# Shaping a nanobody against barstar

A tryptophan sits at one end of a largely helical site on barstar from Actinomadura, a member of the barnase inhibitor family. Hydrophobic side chains lie beside it, with charged residues around them. The binder is a nanobody, and both chains are numbered sequentially rather than by an antibody scheme. All structures and outcomes here come from computation, and none has been checked at the bench.

Target sequence: MTSLPPWLTLTSDPVRAAVDGHACRTRAALFHEAARALGFPDYFGHNWDAFLDCLRDLDRPVLTVARADELLAEEDPRDLAILLEILAERDVPTTLATASERMPGLRTRLAAALPSPER

Starting nanobody: QVKLEESGGGLVQAGGSLRLSCAASGSTSSIYSIGWFRQAPGKEREFVADIFGLRGRLYYADSVKGRFTIYRDNYKNTVYLQMNSLKPEDTAVYYCNAFDWSSMENYWGQGTQVTVSS

Computed backbone of the complex, before any changes:
């Protein structure tokens, strides 16, 4: 059973995205684009610990990603797992959008990156 | 900034057991994952097992599932790899690895030799 967590929505419908997955194929690019889109402070350290801290300081952040199948696609799969764990930890409502024909690939990556039922 | 010291390697008969230890010291508060890789002669370094993420989830390579167990002793800041039902193909240098998600650096130990005789 591959149910999604309640904070995560997948869609092929058009969206107004804060972040474009095509612009975030690497970790460095994601840190840059997310900082801009979410309004992280100038002292954001461009690392995962700082990413969590900055999200922690936001008032009810939400995240919408277009072309989400490309998000961190040039990185080790564990980077997507880290991102998803941070979003889950902060309960950030997240919409991942991509074209219908790309959706199976996105779902495969998410299944590998999302935690299985609690150990 | 983080120092890793491995111990527990040695020579063991096939079917036997060993326990490896990795003692982590230094600035360890930002360690996101810690675990084990191995490298056999003439092969690339490969993942074995780790304790991953904020909740300490356990992951294992398929080749060791059911035989190896990774766990942590928080009192000593030490990670263990219990290796049971050892096979000659488990022969390798075993490396401890820790990822610090604040510095974005991977730290490696010097490795400990495990040799499994038939």
């Amino acid at each position: 059973m591959t149910s999604l967590p309640p904070w995560l929505t997948l869609t092929s419908d058009p969206v107004r995205a804060a972040v474009d997955g095509h612009a975030c194929r690497t970790r460095a690019a994601l840190f840059h684009e997310a900082a801009r889109a979410l309004g992280f402070p100038d002292y954001f350290g461009h690392n995962w610990d700082a990413f969590l801290d900055c999200l922690r300081d936001l008032d009810r952040p939400v995240l919408t990603v277009a072309r989400a199948d490309e998000l961190l696609a040039e990185e080790d799969p564990r980077d997507l797992a880290i991102l998803l764990e941070i979003l889950a930890e902060r309960d950030v409502p997240t919409t991942l959008a991509t074209a219908s024909e790309r959706m199976p690939g996105l779902r495969t990556r998410l299944a590998a990156a999302l935690p299985s039922p609690e150990r | 900034q983080v120092k890793l010291e491995e111990s527990g390697g040695g020579l063991v008969q096939a079917g036997g057991s060993l326990r490896l230890s990795c003692a982590a010291s230094g600035s360890t508060s930002s360690i996101y994952s810690i675990g084990w890789f191995r490298q056999a002669p003439g092969k690339e370094r490969e993942f074995v097992a780790d304790i991953f993420g904020l909740r300490g989830r356990l992951y294992y390579a398929d080749s060791v599932k059911g035989r190896f167990t990774i766990y942590r002793d928080n009192y000593k800041n030490t990670v263990y790899l219990q290796m049971n039902s050892l096979k000659p193909e488990d022969t390798a240098v075993y490396y401890c690895n820790a990822f610090d998600w604040s510095s974005m650096e991977n730290y490696w130990g010097q490795g400990t030799q495990v040799t499994v005789s038939s």

Initially, the binder's CDR3 lies against that tryptophan, target W48, while CDR1 and CDR2 meet the helix carrying target I82 and E85. Every mutation is in the binder, and each mutant is compared with the working design, the best one so far.

## 1. F52Y + F99Y + N106D

In CDR2, F52 rests against target R78 and A81. In CDR3, F99 grazes target I82, and N106 has no lasting partner. The modelled interaction gets much stronger, and this mutant becomes the working design.

Both tyrosines touch the target only lightly, and D106 makes no steady contact. Elsewhere, binder S30 gains a hydrogen bond to D49, L58's backbone bonds to E118, and M104 reaches F31, while S102 loses its contacts. The benefit may come from the loops settling differently.

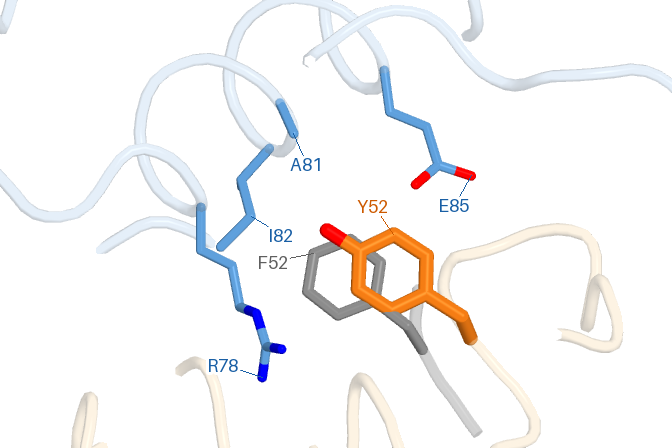
F52Y, with the old side chain gray, the new one orange, and target R78, A81, I82 and E85 blue. In every panel, a dashed line is a polar contact in that particular model; the text counts only contacts that most of the models share.

## 2. Y99V + M104H

Y99 brushes target W48 and I82, while M104 nestles against R27, F31, N47 and W48. The pair is predicted to weaken binding sharply.

No reliable binding pose emerges. Valine shortens the reach at 99, and histidine is more polar and less flexible than methionine, so either could spoil the fit.

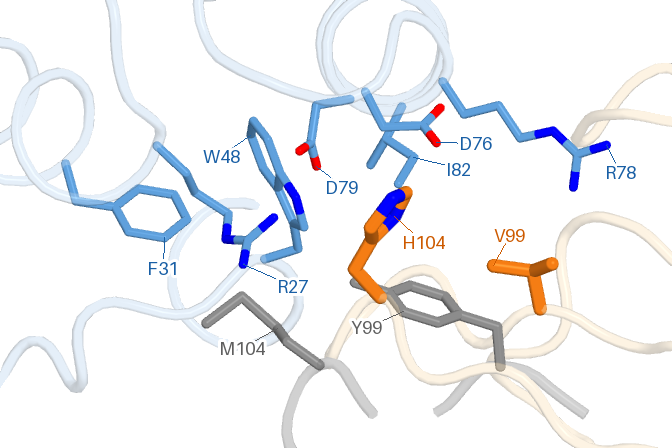
M104H and Y99V near target R27, F31, W48 and I82.

## 3. S30G + D100S + W101L

S30 in CDR1 hydrogen-bonds to target D49, and D100 has no steady partner. W101 covers target W48, D49, L52, I82 and I86, forming backbone-to-backbone hydrogen bonds with the first two. The combination is predicted to boost binding and is carried forward.

G30 only skims D49, and S100 stays unengaged. L101 keeps the backbone bonds and still meets W48, D49 and I82, while binder L54 picks up I86. Leucine may be bulk enough, and removing D100's charge could also help near an acidic surface.

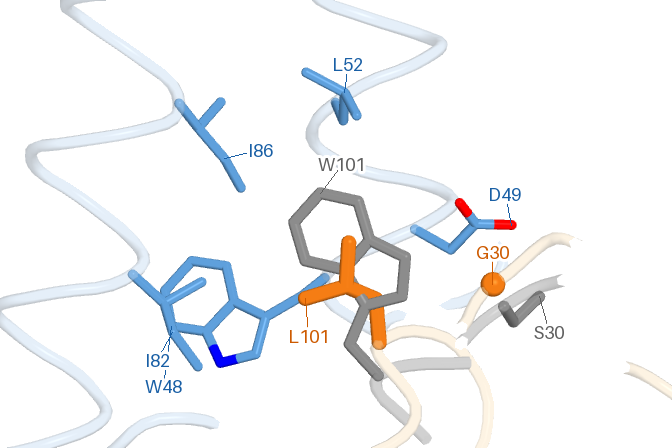
W101L and S30G with target W48, D49, L52, I82 and I86.

## 4. S102R + M104E

S102 lies against target D49, and M104 occupies its niche beside W48. Modelled binding becomes far weaker.

Yet R102 forms a salt bridge with D49, and E104 forms one with R27 and bonds to W48's backbone. Contact with target F31 disappears. The ion pairs probably fail to repay the lost hydrophobic packing and the cost of stripping water from charges.

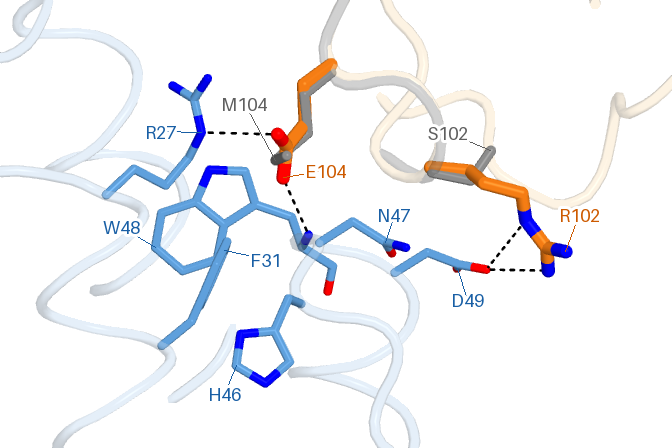
M104E and S102R with target R27, F31, W48 and D49.

## 5. Y32K + Y52L

In CDR1, Y32 leans on target I82 and E85 and hydrogen-bonds to the latter. Y52 just reaches A81. These mutations are predicted to diminish binding greatly.

The complex cannot be placed with confidence. Lysine might pair with E85 in principle, but probably cannot replace a ring that combines packing with hydrogen bonding.

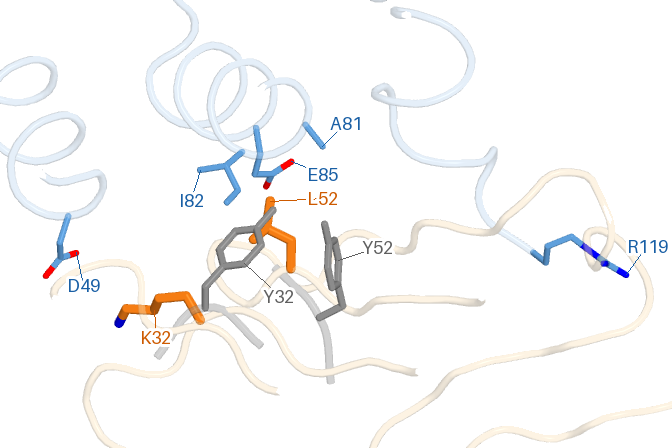
Y32K and Y52L near target A81, I82 and E85.

## 6. T28I + Y99G + L101W

T28 has no steady partner, Y99 now rests on target R78 and I82, and L101 sits against W48, D49 and I82. The modelled interaction gets much weaker.

No dependable pose is found. Tryptophan was accommodated at 101 earlier, so suspicion falls more on glycine, which removes a ring and may loosen CDR3.

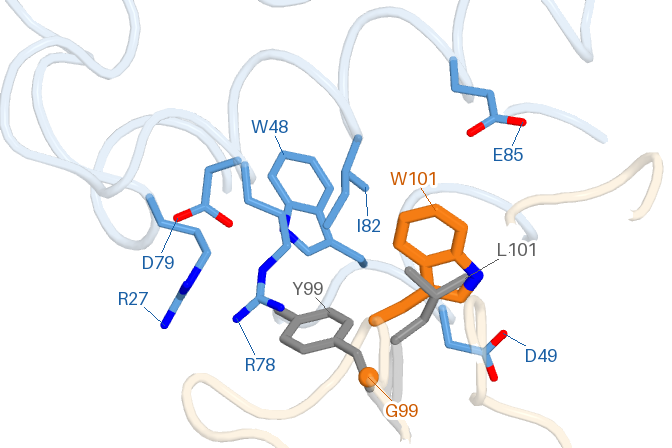
L101W and Y99G overlaid on the working design's pose, near target W48, R78 and I82.

## 7. Y59D + Y99E

Y59 in CDR2 grazes target R119, and Y99 covers R78 and I82. A large weakening of binding is predicted.

The model settles on no trustworthy arrangement. Although both acids replace residues near arginines, a carboxylate is likely a poor neighbor for I82.

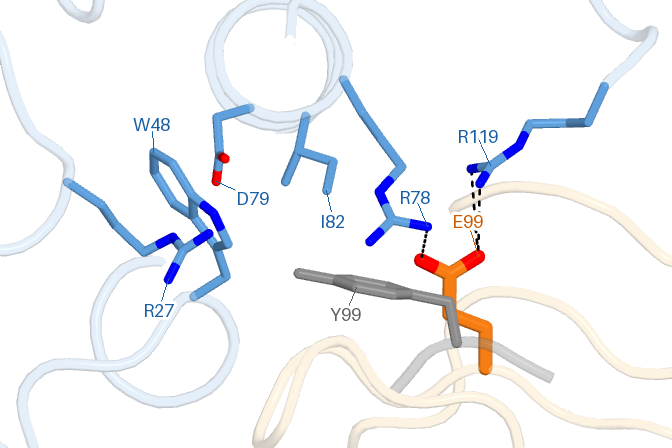
Y99E near target W48, R78, D79 and I82.

## 8. Y52E + L54F + L101D

Y52 skims target A81. L54 in CDR2 fits against target L52, E85, I86 and E89, its backbone bonding to E85, and L101 lies beside W48. The trio is predicted to diminish binding severely.

The pose is uncertain. Aspartate at 101 would put a charge against hydrophobic residues and near target D49, though either other change could contribute.

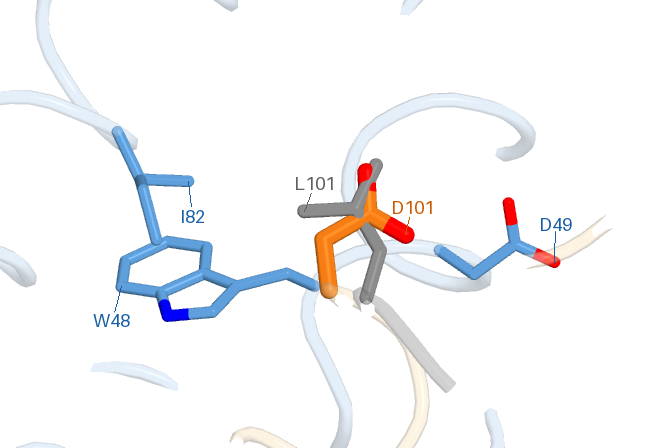
L101D overlaid on the working design's pose, with target W48, D49 and I82.

## 9. G53A + S102V

G53 in CDR2 lightly touches target E85, and S102 contacts D49. The modelled interaction gets weaker.

V102 keeps the D49 contact, while A53 has none. Binder R55 gains a salt bridge with E85, but Y32 and L54 lose their hydrogen bonds to it, and L54 leaves E89. The added methyl at 53 may reshape CDR2.

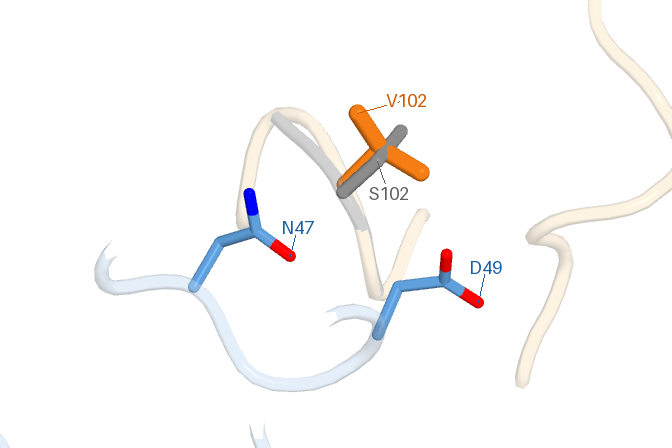
S102V with target N47 and D49.

## 10. Y32L + L101F + D106E

Y32 holds target I82 and E85, L101 adjoins W48, and D106 now forms a salt bridge with R78. This set is predicted to weaken binding considerably.

L32 keeps only packing against E85, and E106 scarcely reaches R78, although F101 retains its side-chain contacts. Binder Y99 loses I82, and M104 loses R27 and F31. New contacts with the target's C-terminal tail apparently cannot compensate.

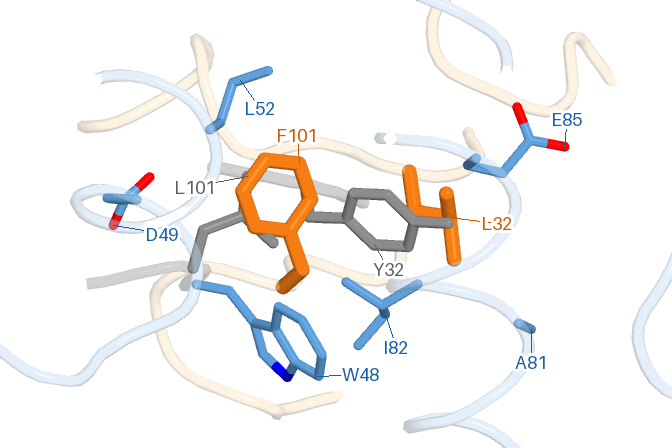
L101F and Y32L with target W48, D49, I82 and E85.

## 11. S29P + S102V

S29 in CDR1 has no lasting contact, and S102 sits against target D49. Together the mutations are predicted to strengthen binding, making this the working design.

P29 stays off the target and V102 remains on D49. Further away, binder F47 (framework) and Y52 close against target R119, and D50 forms a salt bridge with it. Proline may stiffen CDR1, but the local contacts do not explain the gain. Valine's presence here points to G53A as the likelier liability in mutant 9.

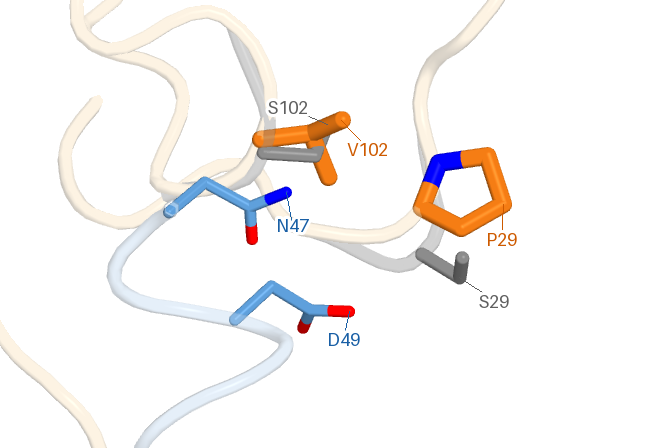
S102V and S29P with target N47 and D49.

## 12. Y52K + Y99F + V102S

Y52 lies against target R119, Y99 against R78 and I82, and V102 against D49. Predicted binding is greatly diminished.

F99 keeps its partners, but S102 only brushes its neighbors and K52 loses contact. Binder F47 and D50 also release R119. A positive lysine plausibly disrupts the cradle around that arginine.

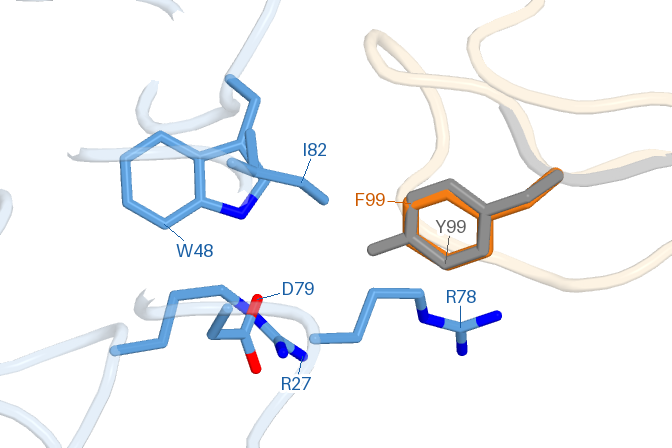
Y99F with target W48, R78 and I82.

## 13. Y52L + Y59L + L101F

Y52 meets target R119, while Y59 runs along P117, E118 and R119 and hydrogen-bonds to S116's backbone. L101 adjoins W48. The modelled interaction weakens steeply.

F101 keeps the backbone bonds and adds I86, but neither new leucine holds the target, and binder F47 and D50 lose R119. Losing the tail seems the likelier cause.

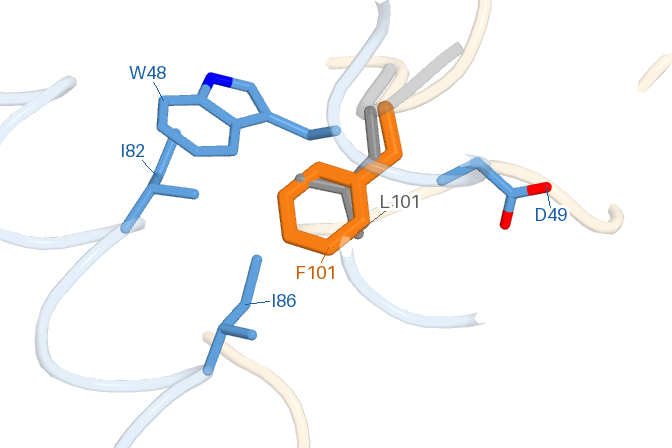
L101F with target W48, D49, I82 and I86.

## 14. Y32K + R55G + R57I

Y32 grips target I82 and E85. In CDR2, R55 forms a salt bridge with E89, and R57 grazes P115. The changes are predicted to weaken binding drastically.

No credible pose results. Removing both the tyrosine and R55's charge may leave the acidic helix poorly held.

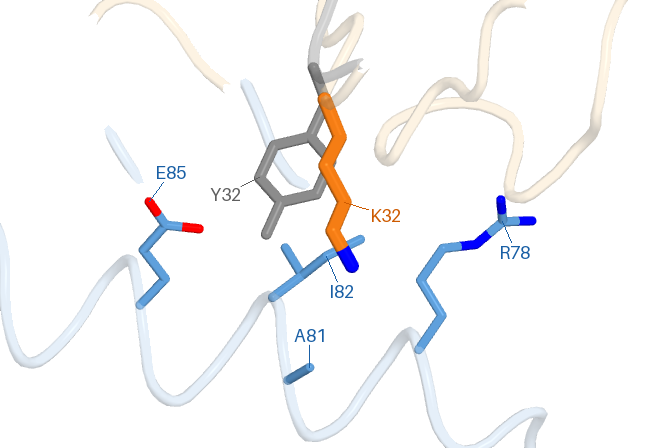
Y32K overlaid on the working design's pose, with target R78, A81, I82 and E85.

## 15. G30Q + Y52F + Y59F

G30 skims target D49, while Y52 and Y59 hold the tail. Here the modelled interaction gets weaker.

Q30 now rests on D49, but F52 loses contact and F59 keeps only R119. Binder F47 and D50 let go of R119, and L101 loses I82. Since both rings remain, the tyrosine hydroxyls may help organize this region.

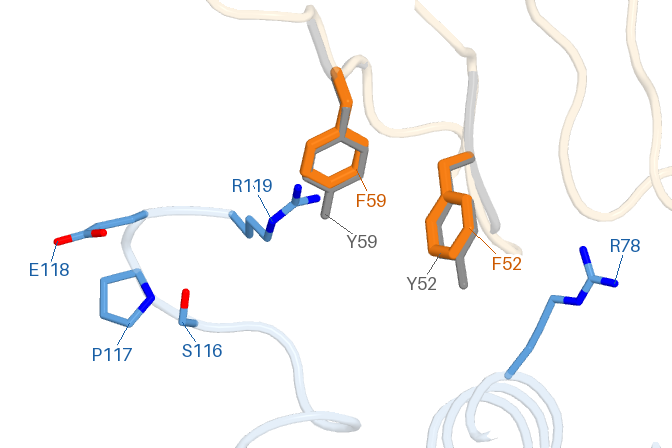
Y59F and Y52F with target S116, P117, E118 and R119.

## 16. L54E + R57I + Y59K

L54 sits among target L52, E85, I86 and E89, R57 brushes P115, and Y59 lines the tail. The mutant is predicted to diminish binding substantially.

Its placement is unreliable. Glutamate at 54 would face two acids and two hydrophobic residues, while lysine at 59 could repel target R119.

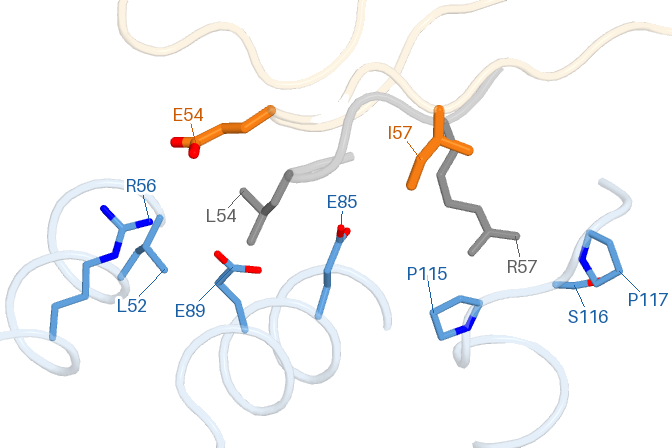
L54E and R57I overlaid on the working design's pose, near target L52, E85, E89 and P115.

## 17. Y32K + M104H

Y32 contacts target I82 and E85, and M104 touches R27, F31, N47 and W48. The modelled interaction becomes far weaker.

Again there is no convincing pose. Each mutation has appeared in other weakened mutants, never alone, so their shares cannot be separated.

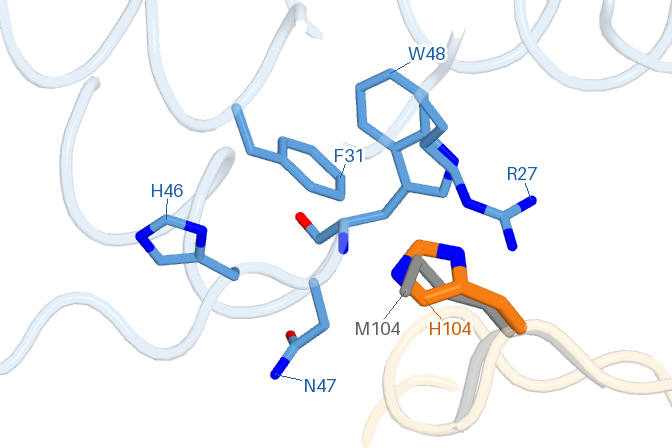
M104H overlaid on the working design's pose, with target R27, F31, N47 and W48.

## What this target wants

The best design is mutant 11, with much stronger predicted binding than the start and a confidently modelled interface. It carries S29P + S30G + F52Y + F99Y + D100S + W101L + S102V + N106D.

Final nanobody: QVKLEESGGGLVQAGGSLRLSCAASGSTPGIYSIGWFRQAPGKEREFVADIYGLRGRLYYADSVKGRFTIYRDNYKNTVYLQMNSLKPEDTAVYYCNAYSLVSMEDYWGQGTQVTVSS

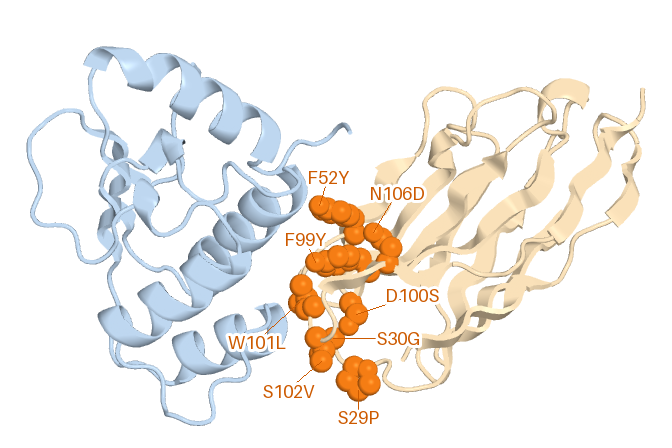
The final complex, with the target pale blue, the binder pale orange, and side chains that differ from the start as orange spheres.

Around target W48, the predictions favor hydrophobic CDR3 side chains: L101, whose backbone bonds to W48 and D49, V102 against D49, and flexible M104 reaching F31. Along the target helix, they favor Y32 on I82 and E85, an aromatic ring at 99, and leucine at 54 next to G53. Binder R55 and D106 supply salt bridges to E89 and R78. At the tail, they favor tyrosines at 52 and 59, joining binder F47 and D50 around target R119.

The predictions argue against putting charges at 54, 99, 101 or 104, replacing the tyrosines at 32, 52 or 59, or trading packing for salt bridges. Because every mutant combines changes, these preferences remain inferences from patterns across the series.